# A two-helix minibinder on the toxin HigB-1

The starting design is a 65-residue minibinder that lays two helices against its target, the bacterial toxin HigB-1.

Target sequence: MTTRESRLTLRTTLVSISDMIVSFGDKETEALFRRERVRRVDPRIQPAALRKLRYLDSAATLDDLRIPPGNRLEALKGDRAGQHSIRVNDQWRIVFRWADGNAHDVSVMGYH

Starting binder sequence: MSGKEKEKEKEKREEEEDEITRRLMKLVWPPVADANAQLSDEADDALFKSLYGLFEAMVKAVMAQ

In silico complex, binder last:
């Protein structure tokens, strides 16, 4: 099997499991996920936020996000009904909608 | 090949590598997390980070062949 054929086979196989983050709720969160410098976000939280974004992107089902329990997966209420959150730290969370195996409108935001 | 064309081609390859890494992690991480559910938050986080880095390196090596 040639190197070109191996790469095509890998891509073809992986397309069938394409549940991942499909949209972001703001440009700062998208820039952070793409490893761009984000001026408006405290540089000390950016590695932790990126890691949690990657964790969200790696989940196959919503229940997968209950591990580890420190994610504190929560269904939001009120004006954010239909959204969920996972914890980045005591001050920051990632908020998103889960639909059809994908995460939508993903945003890093404060608890306030 | 100009510097701009070389940089654009590098960026395209990096995006392809990133997409493959994300899909591999989505396939592999849920059962790994489930099998290791007893780990502390810190140990789980370290395992995830290490596995993600390993897959990044592996994908780059395969794509460079």
């Amino acid at each position: 099997m040639t190197t070109r054929e191996s790469r095509l086979t890998l891509r073809t196989t992986l397309v069938s499991i394409s549940d991942m983050i499909v949209s972001f709720g703001d440009k700062e969160t998208e820039a952070l996920f793409r490893r761009e410098r984000v001026r408006r976000v405290d540089p000390r939280i950016q590695p932790a936020a990126l890691r949690k974004l990657r964790y969200l992107d790696s989940a196959a089902t919503l229940d997968d996000l209950r591990i580890p329990p420190g994610n504190r997966l929560e269904a939001l209420k009120g004006d954010r009904a239909g959204q969920h959150s996972i914890r980045v730290n005591d001050q920051w969370r990632i908020v998103f909608r889960w639909a059809d195996g994908n995460a939508h409108d993903v945003s890093v935001m404060g608890y306030h | 090949m100009s510097g701009k064309e070389k940089e654009k081609e590098k960026e395209k390859r990096e995006e392809e590598e990133d997409e493959i890494t994300r899909r591999l992690m989505k396939l592999v991480w849920p059962p790994v997390a489930d099998a290791n559910a007893q780990l502390s938050d810190e140990a789980d986080d370290a395992l995830f980070k290490s596995l993600y880095g390993l897959f990044e390196a592996m994908v780059k090596a395969v794509m460079a062949q």

The binder's first helix runs past target Leu14 and Ile17, pairs its Arg22 with target Asp57, and hydrogen-bonds to the target backbone through its Lys26. Binder Trp29 and Phe48, one from each helix, meet over target Tyr55 and Ser58. The second helix also faces a positively charged patch formed by target Arg35, Arg51 and Arg54.

All structures here are computed predictions, and each outcome is judged from the modelled interface, not measured. Each trial makes one substitution in the running best, which is initially the starting design.

## The arginine patch and the binder's tail

Trial 1 changes binder Glu56, which forms salt bridges with target Arg35 and Arg54, to Asp. Predicted binding deteriorates. The variant cannot be placed reliably on the target, so its contacts are unknown. Asp keeps the charge but is one carbon shorter, and may reach the arginines less well.

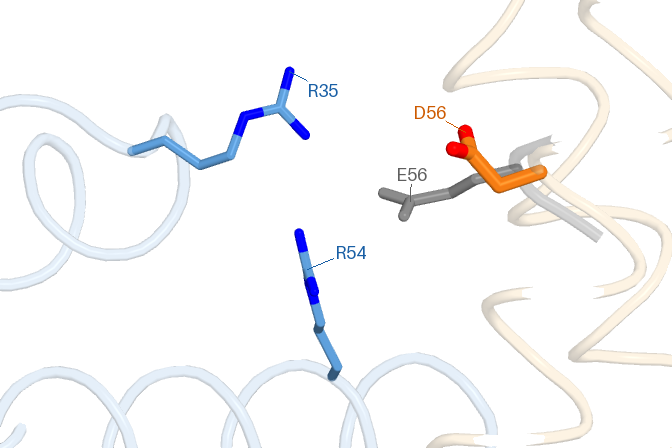
Glu56 to Asp, overlaid on the earlier pose, with the old side chain gray, the new one orange, and target Arg35 and Arg54 blue. The close-ups each come from a single predicted structure, whose polar contacts are dashed; the discussion ignores those that don't recur across predictions.

Trial 2 changes Gln65, the binder's last residue, to Arg; the glutamine rests against target Thr3. Modelled affinity is similar to that of the running best, and Gln stays. Arg finds no lasting partner, while binder Leu24 and Leu27 lose touch with target Leu14 and Ile17, respectively. The tail probably contributes little.

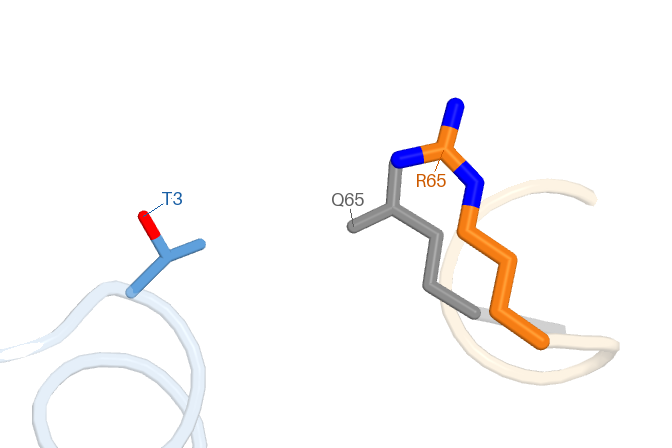
Gln65 to Arg, with target Thr3.

## Along the first helix

Trial 3 changes binder Leu27, which lies against target Ile17, to Pro. The edited binder is expected to bind much less strongly, and no dependable pose emerges. Proline lacks the amide hydrogen that helical hydrogen bonding requires, so it likely distorts the helix beside binder Lys26 and Trp29.

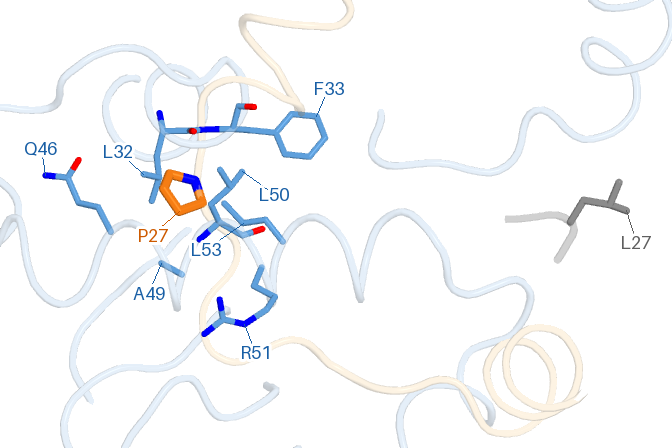
Leu27 to Pro, overlaid on the earlier pose, with target residues including Phe33, Leu50 and Arg51.

Trial 4 changes binder Asp18, salt-bridged to target Arg35, to Glu. Computed binding weakens, so the starting design remains the running best. The variant's placement is uncertain, leaving no contacts to explain why this conservative change costs anything.

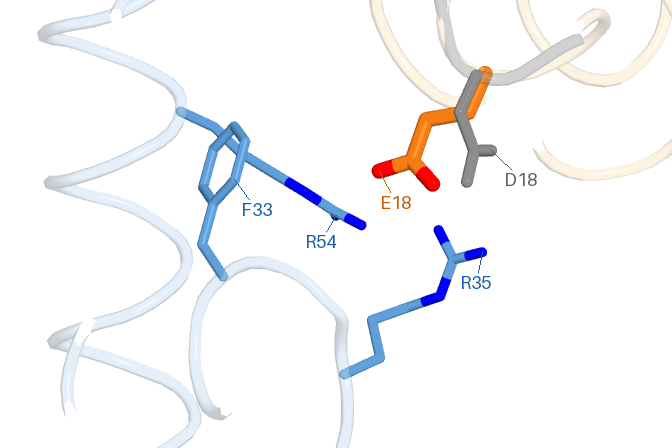
Asp18 to Glu, overlaid on the earlier pose, with target Phe33, Arg35 and Arg54.

Trial 5 changes binder Glu19, which has no consistent target partner, to Leu. Predicted affinity is higher, and this variant becomes the running best. Leu19 nestles against target Val15 and Met20, although binder Leu27 loses target Ile17. A nonpolar side chain probably suits this spot because it can cover hydrophobic surface without the cost of stripping water from a charge.

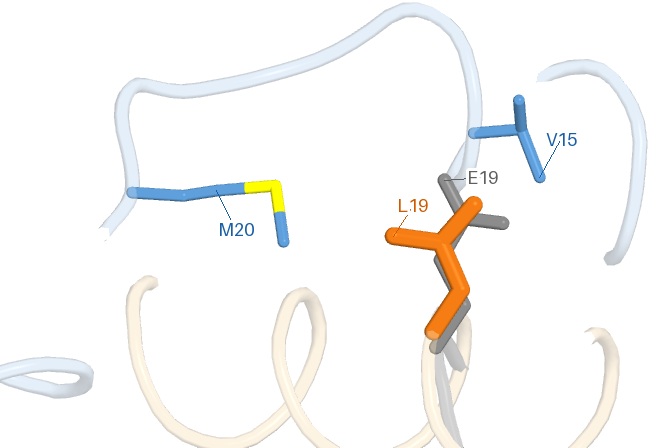
Glu19 to Leu, with target Val15 and Met20.

Trial 6 changes binder Arg23 to Asn. In the running best, the arginine lies along target Leu14, Val15, Ile17 and Met20 and hydrogen-bonds to the backbone of Leu14 and Val15. The variant is predicted to bind less strongly. Asn bonds to the backbone of target Leu14 and Ile17, but its packing shrinks to Ile17. This suggests that arginine's long chain matters as well as its polar tip.

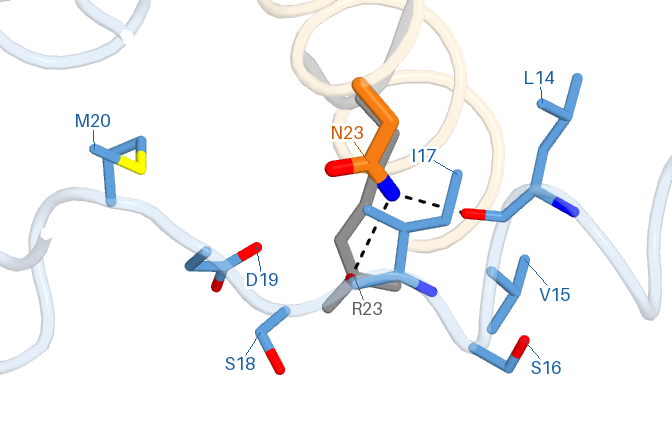
Arg23 to Asn, with the target stretch from Leu14 to Met20.

## Around the aromatic centre

Trial 7 changes binder Tyr52, which leans on target Arg54 from the second helix, to Trp. Binding deteriorates in the model. Trp still touches Arg54, but binder Glu56 loses its salt bridge to that arginine. Target Met20 also trades contact with binder Leu19 and Arg23 for binder Lys26. The larger ring may shift how the binder sits.

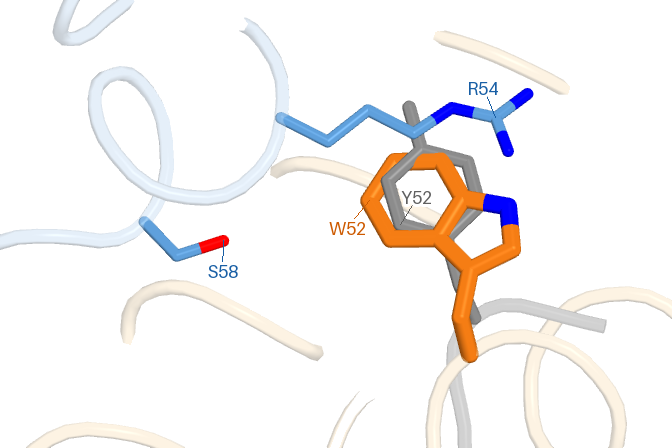
Tyr52 to Trp, with target Arg54 and Ser58.

Trial 8 changes binder Lys49, whose positive charge sits near target Arg51, to Asp. Computed affinity is higher, and Asp49 joins Leu19 in the running best. The aspartate forms a salt bridge with Arg51, so the likely gain is repulsion turned into attraction.

The surroundings adjust too. Binder Ala33 reaches target Ile67, binder Phe48 reaches target Arg51, and the hydrogen bond to target Tyr55 passes from binder Asp44 to Asp45. Binder Arg23 loses its contact with target Met20 and its bond to the backbone of target Leu14.

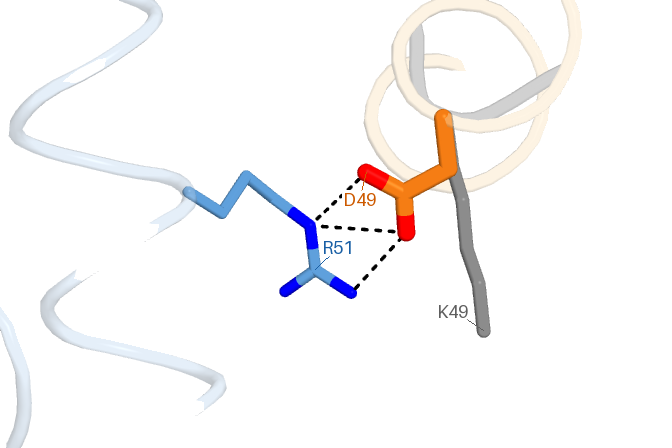
Lys49 to Asp, with target Arg51.

Trial 9 changes binder Trp29, which covers target Tyr55 and Ser58, to Ile. This binder is expected to hold the target far less strongly, and its position cannot be modelled with confidence. A small branched side chain presumably cannot replace the broad, flat face of the indole ring.

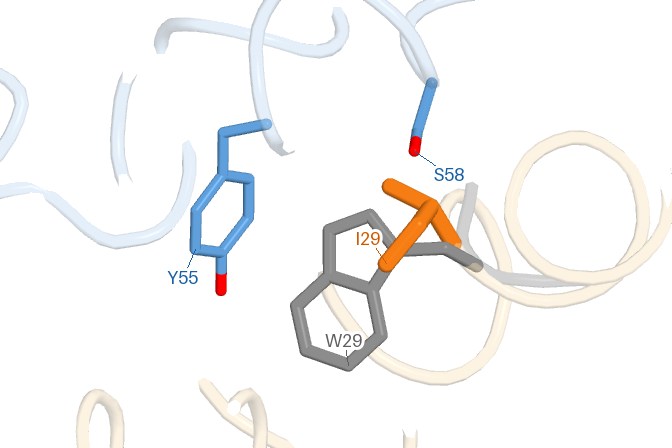
Trp29 to Ile, with target Tyr55 and Ser58.

## Near target Arg35 and Arg54

Trial 10 changes binder Asp18 to Ile. In the running best, the aspartate no longer keeps its bridge to target Arg35 or any other stable contact. Predicted binding remains comparable, and Asp stays. Ile finds no partner either, so the position seems to lie outside the interface now. Trial 4 used a different background, which may account for the differing results.

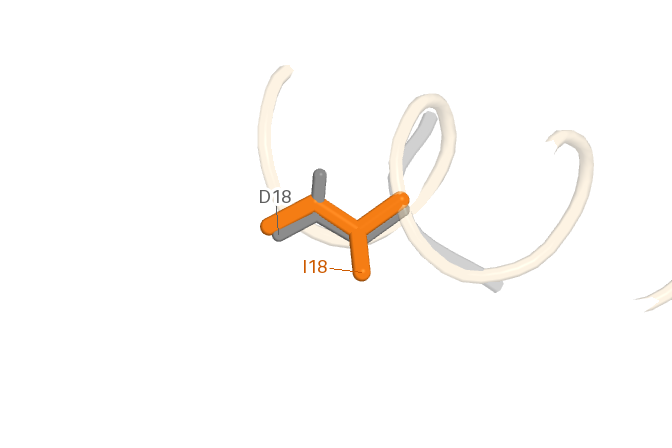
Asp18 to Ile, with no target residue near enough to draw.

Trial 11 changes binder Glu56, still bridging target Arg35 and Arg54, to Trp. Modelled affinity is far lower than that of the running best. Trp loses the salt bridges and makes no lasting contact in their place. Read alongside trial 1, this suggests that the site needs both a negative charge and glutamate's reach.

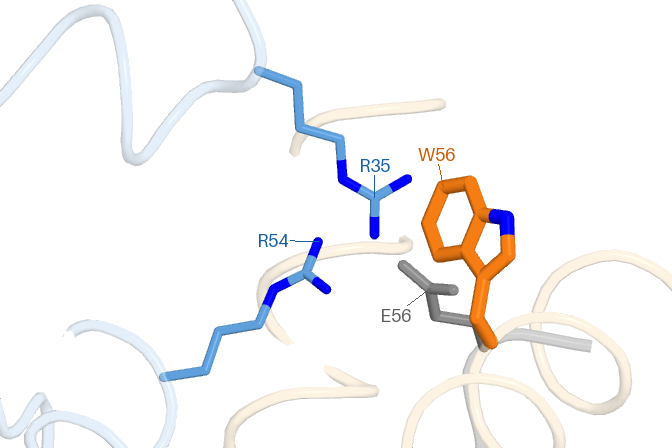
Glu56 to Trp, with target Arg35 and Arg54.

Trial 12 changes binder Tyr52, resting on target Arg54, to Arg. The variant is predicted to bind much less strongly. The new arginine still touches Arg54 but brings positive charge close to it and to target Arg35. Binder Glu56 loses its bridge to Arg54, and binder Phe48 loses target Arg51. Repulsion is the likely cause, the reverse of trial 8.

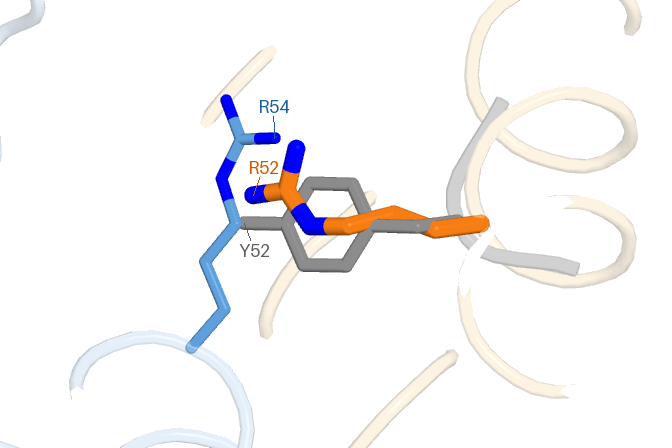
Tyr52 to Arg, with target Arg54.

## The second helix and the target's Pro68 region

Trial 13 changes binder Asp41 to His. The aspartate touches target Pro68 and hydrogen-bonds to the backbone of target Gly70. Computed binding deteriorates. His touches Gly70 without that bond and leaves Pro68, while binder Phe48 loses target Ser58. A compact hydrogen-bond acceptor probably fits this loop better than a ring does.

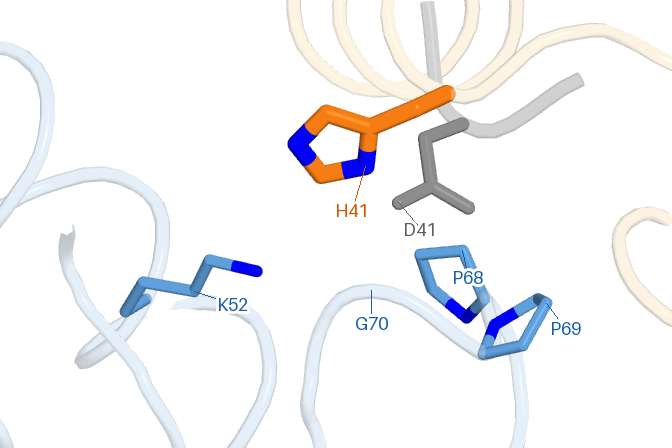
Asp41 to His, with target Lys52, Pro68, Pro69 and Gly70.

Trial 14 changes binder Tyr52 to Phe, removing the hydroxyl from the ring that lies against target Arg54. Predicted affinity is far lower. Phe holds no stable contact, and binder Trp29, Pro30 and Ala33 lose target Tyr55, Asp64 and Ile67, respectively, while binder Arg23 gains a salt bridge to target Asp19. With Trp and Arg also disfavored, the site may need tyrosine's particular size and polar tip, though no modelled hydrogen bond explains the hydroxyl's role.

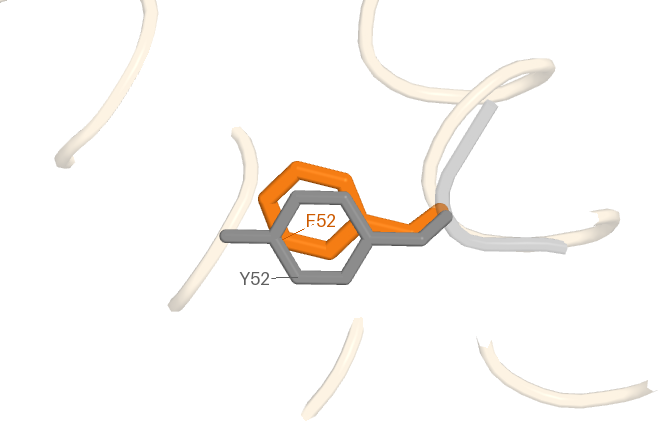
Tyr52 to Phe, with the old binder overlaid on the new pose and no target residue near enough to draw.

Trial 15 changes binder Gln65, now just grazing target Arg7 from beyond the second helix, to Ser. The variant is expected to bind about as strongly and is not carried forward. Ser has no regular partner, though binder Arg23 gains contact with target Val15. As in trial 2, the tail appears tolerant.

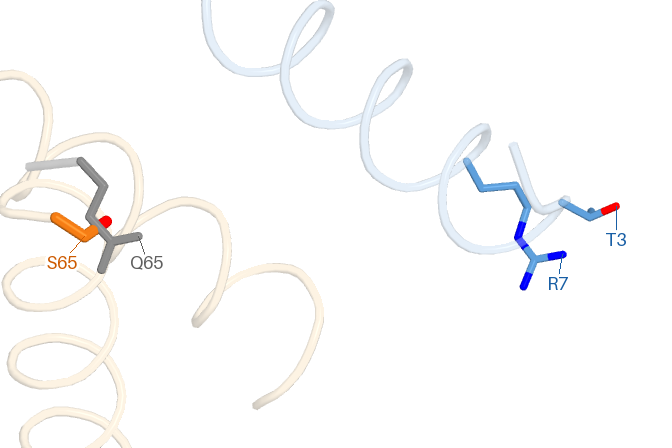
Gln65 to Ser, with target Thr3 and Arg7.

Trial 16 changes binder Asp44, which sits against target Pro68, to Thr. Predicted binding improves, and Thr44 enters the running best. It keeps the Pro68 contact, and binder Lys26 gains a hydrogen bond to the backbone of target Gly101. The local contacts do not settle the reason. Since Asp44 no longer bonds to target Tyr55, an uncharged side chain with a methyl group may be a better neighbour for proline.

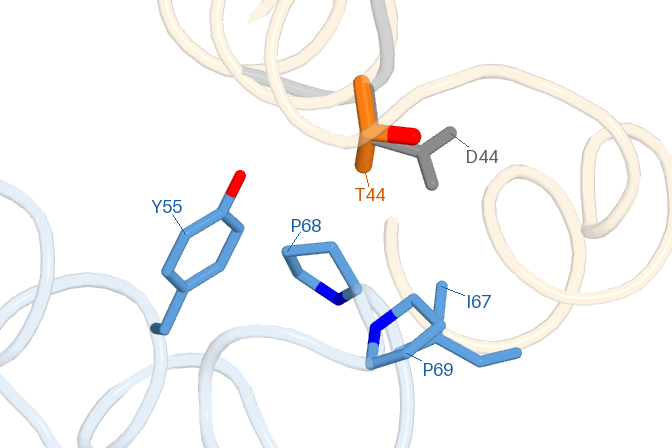
Asp44 to Thr, with target Tyr55, Ile67, Pro68 and Pro69.

Trial 17 changes Asp34, on the binder's first helix and near the like charge of target Asp64, to Arg. Modelled affinity is similar, and Asp stays. Arg does form a salt bridge with Asp64, so the contacts alone do not explain the lack of gain. Perhaps water screens this pair more than the one in trial 8.

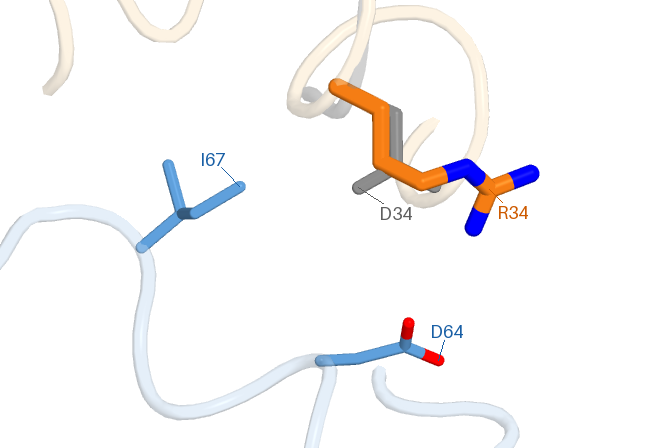
Asp34 to Arg, with target Asp64 and Ile67.

## The whole interface

The best design overall carries Glu19 to Leu, Lys49 to Asp and Asp44 to Thr. It is predicted to bind far better than the start, and its interface is modelled with confidence.

Final binder sequence: MSGKEKEKEKEKREEEEDLITRRLMKLVWPPVADANAQLSDEATDALFDSLYGLFEAMVKAVMAQ

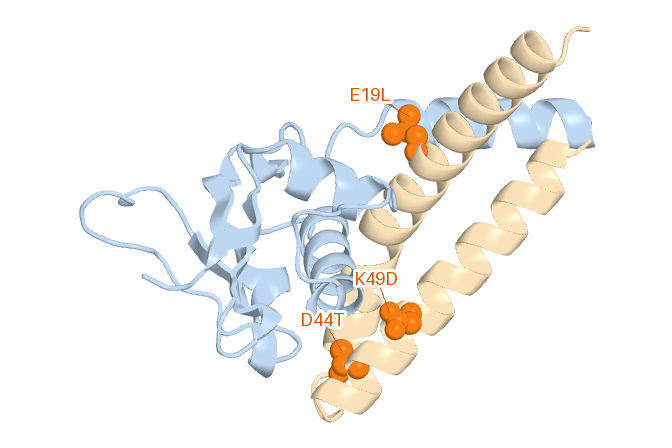
The final complex, with the target pale blue, the binder pale orange, and the substituted side chains Leu19, Thr44 and Asp49 as orange spheres.

The predictions favor a binder that meets target Arg35, Arg51 and Arg54 with acids, namely Asp49 and the longer Glu56, beside the aromatic Trp29 and Tyr52. On the first helix, they favor nonpolar Leu19 against target Val15 and Met20, with the long Arg23 alongside. At the target's Pro68 loop, they favor hydrogen-bonding Asp41 and small, neutral Thr44. Binder Arg22, Lys26, Asp45 and Phe48 also carry the modelled interface, though no trial tests them, while binder positions 34 and 65 tolerate the substitutions tried.

The predictions disfavor positive charge facing the arginine patch, proline within the first helix, and loss of the broad ring at binder position 29. They also argue against assuming that a close chemical relative will do, whether Asp for Glu56 or Phe for Tyr52.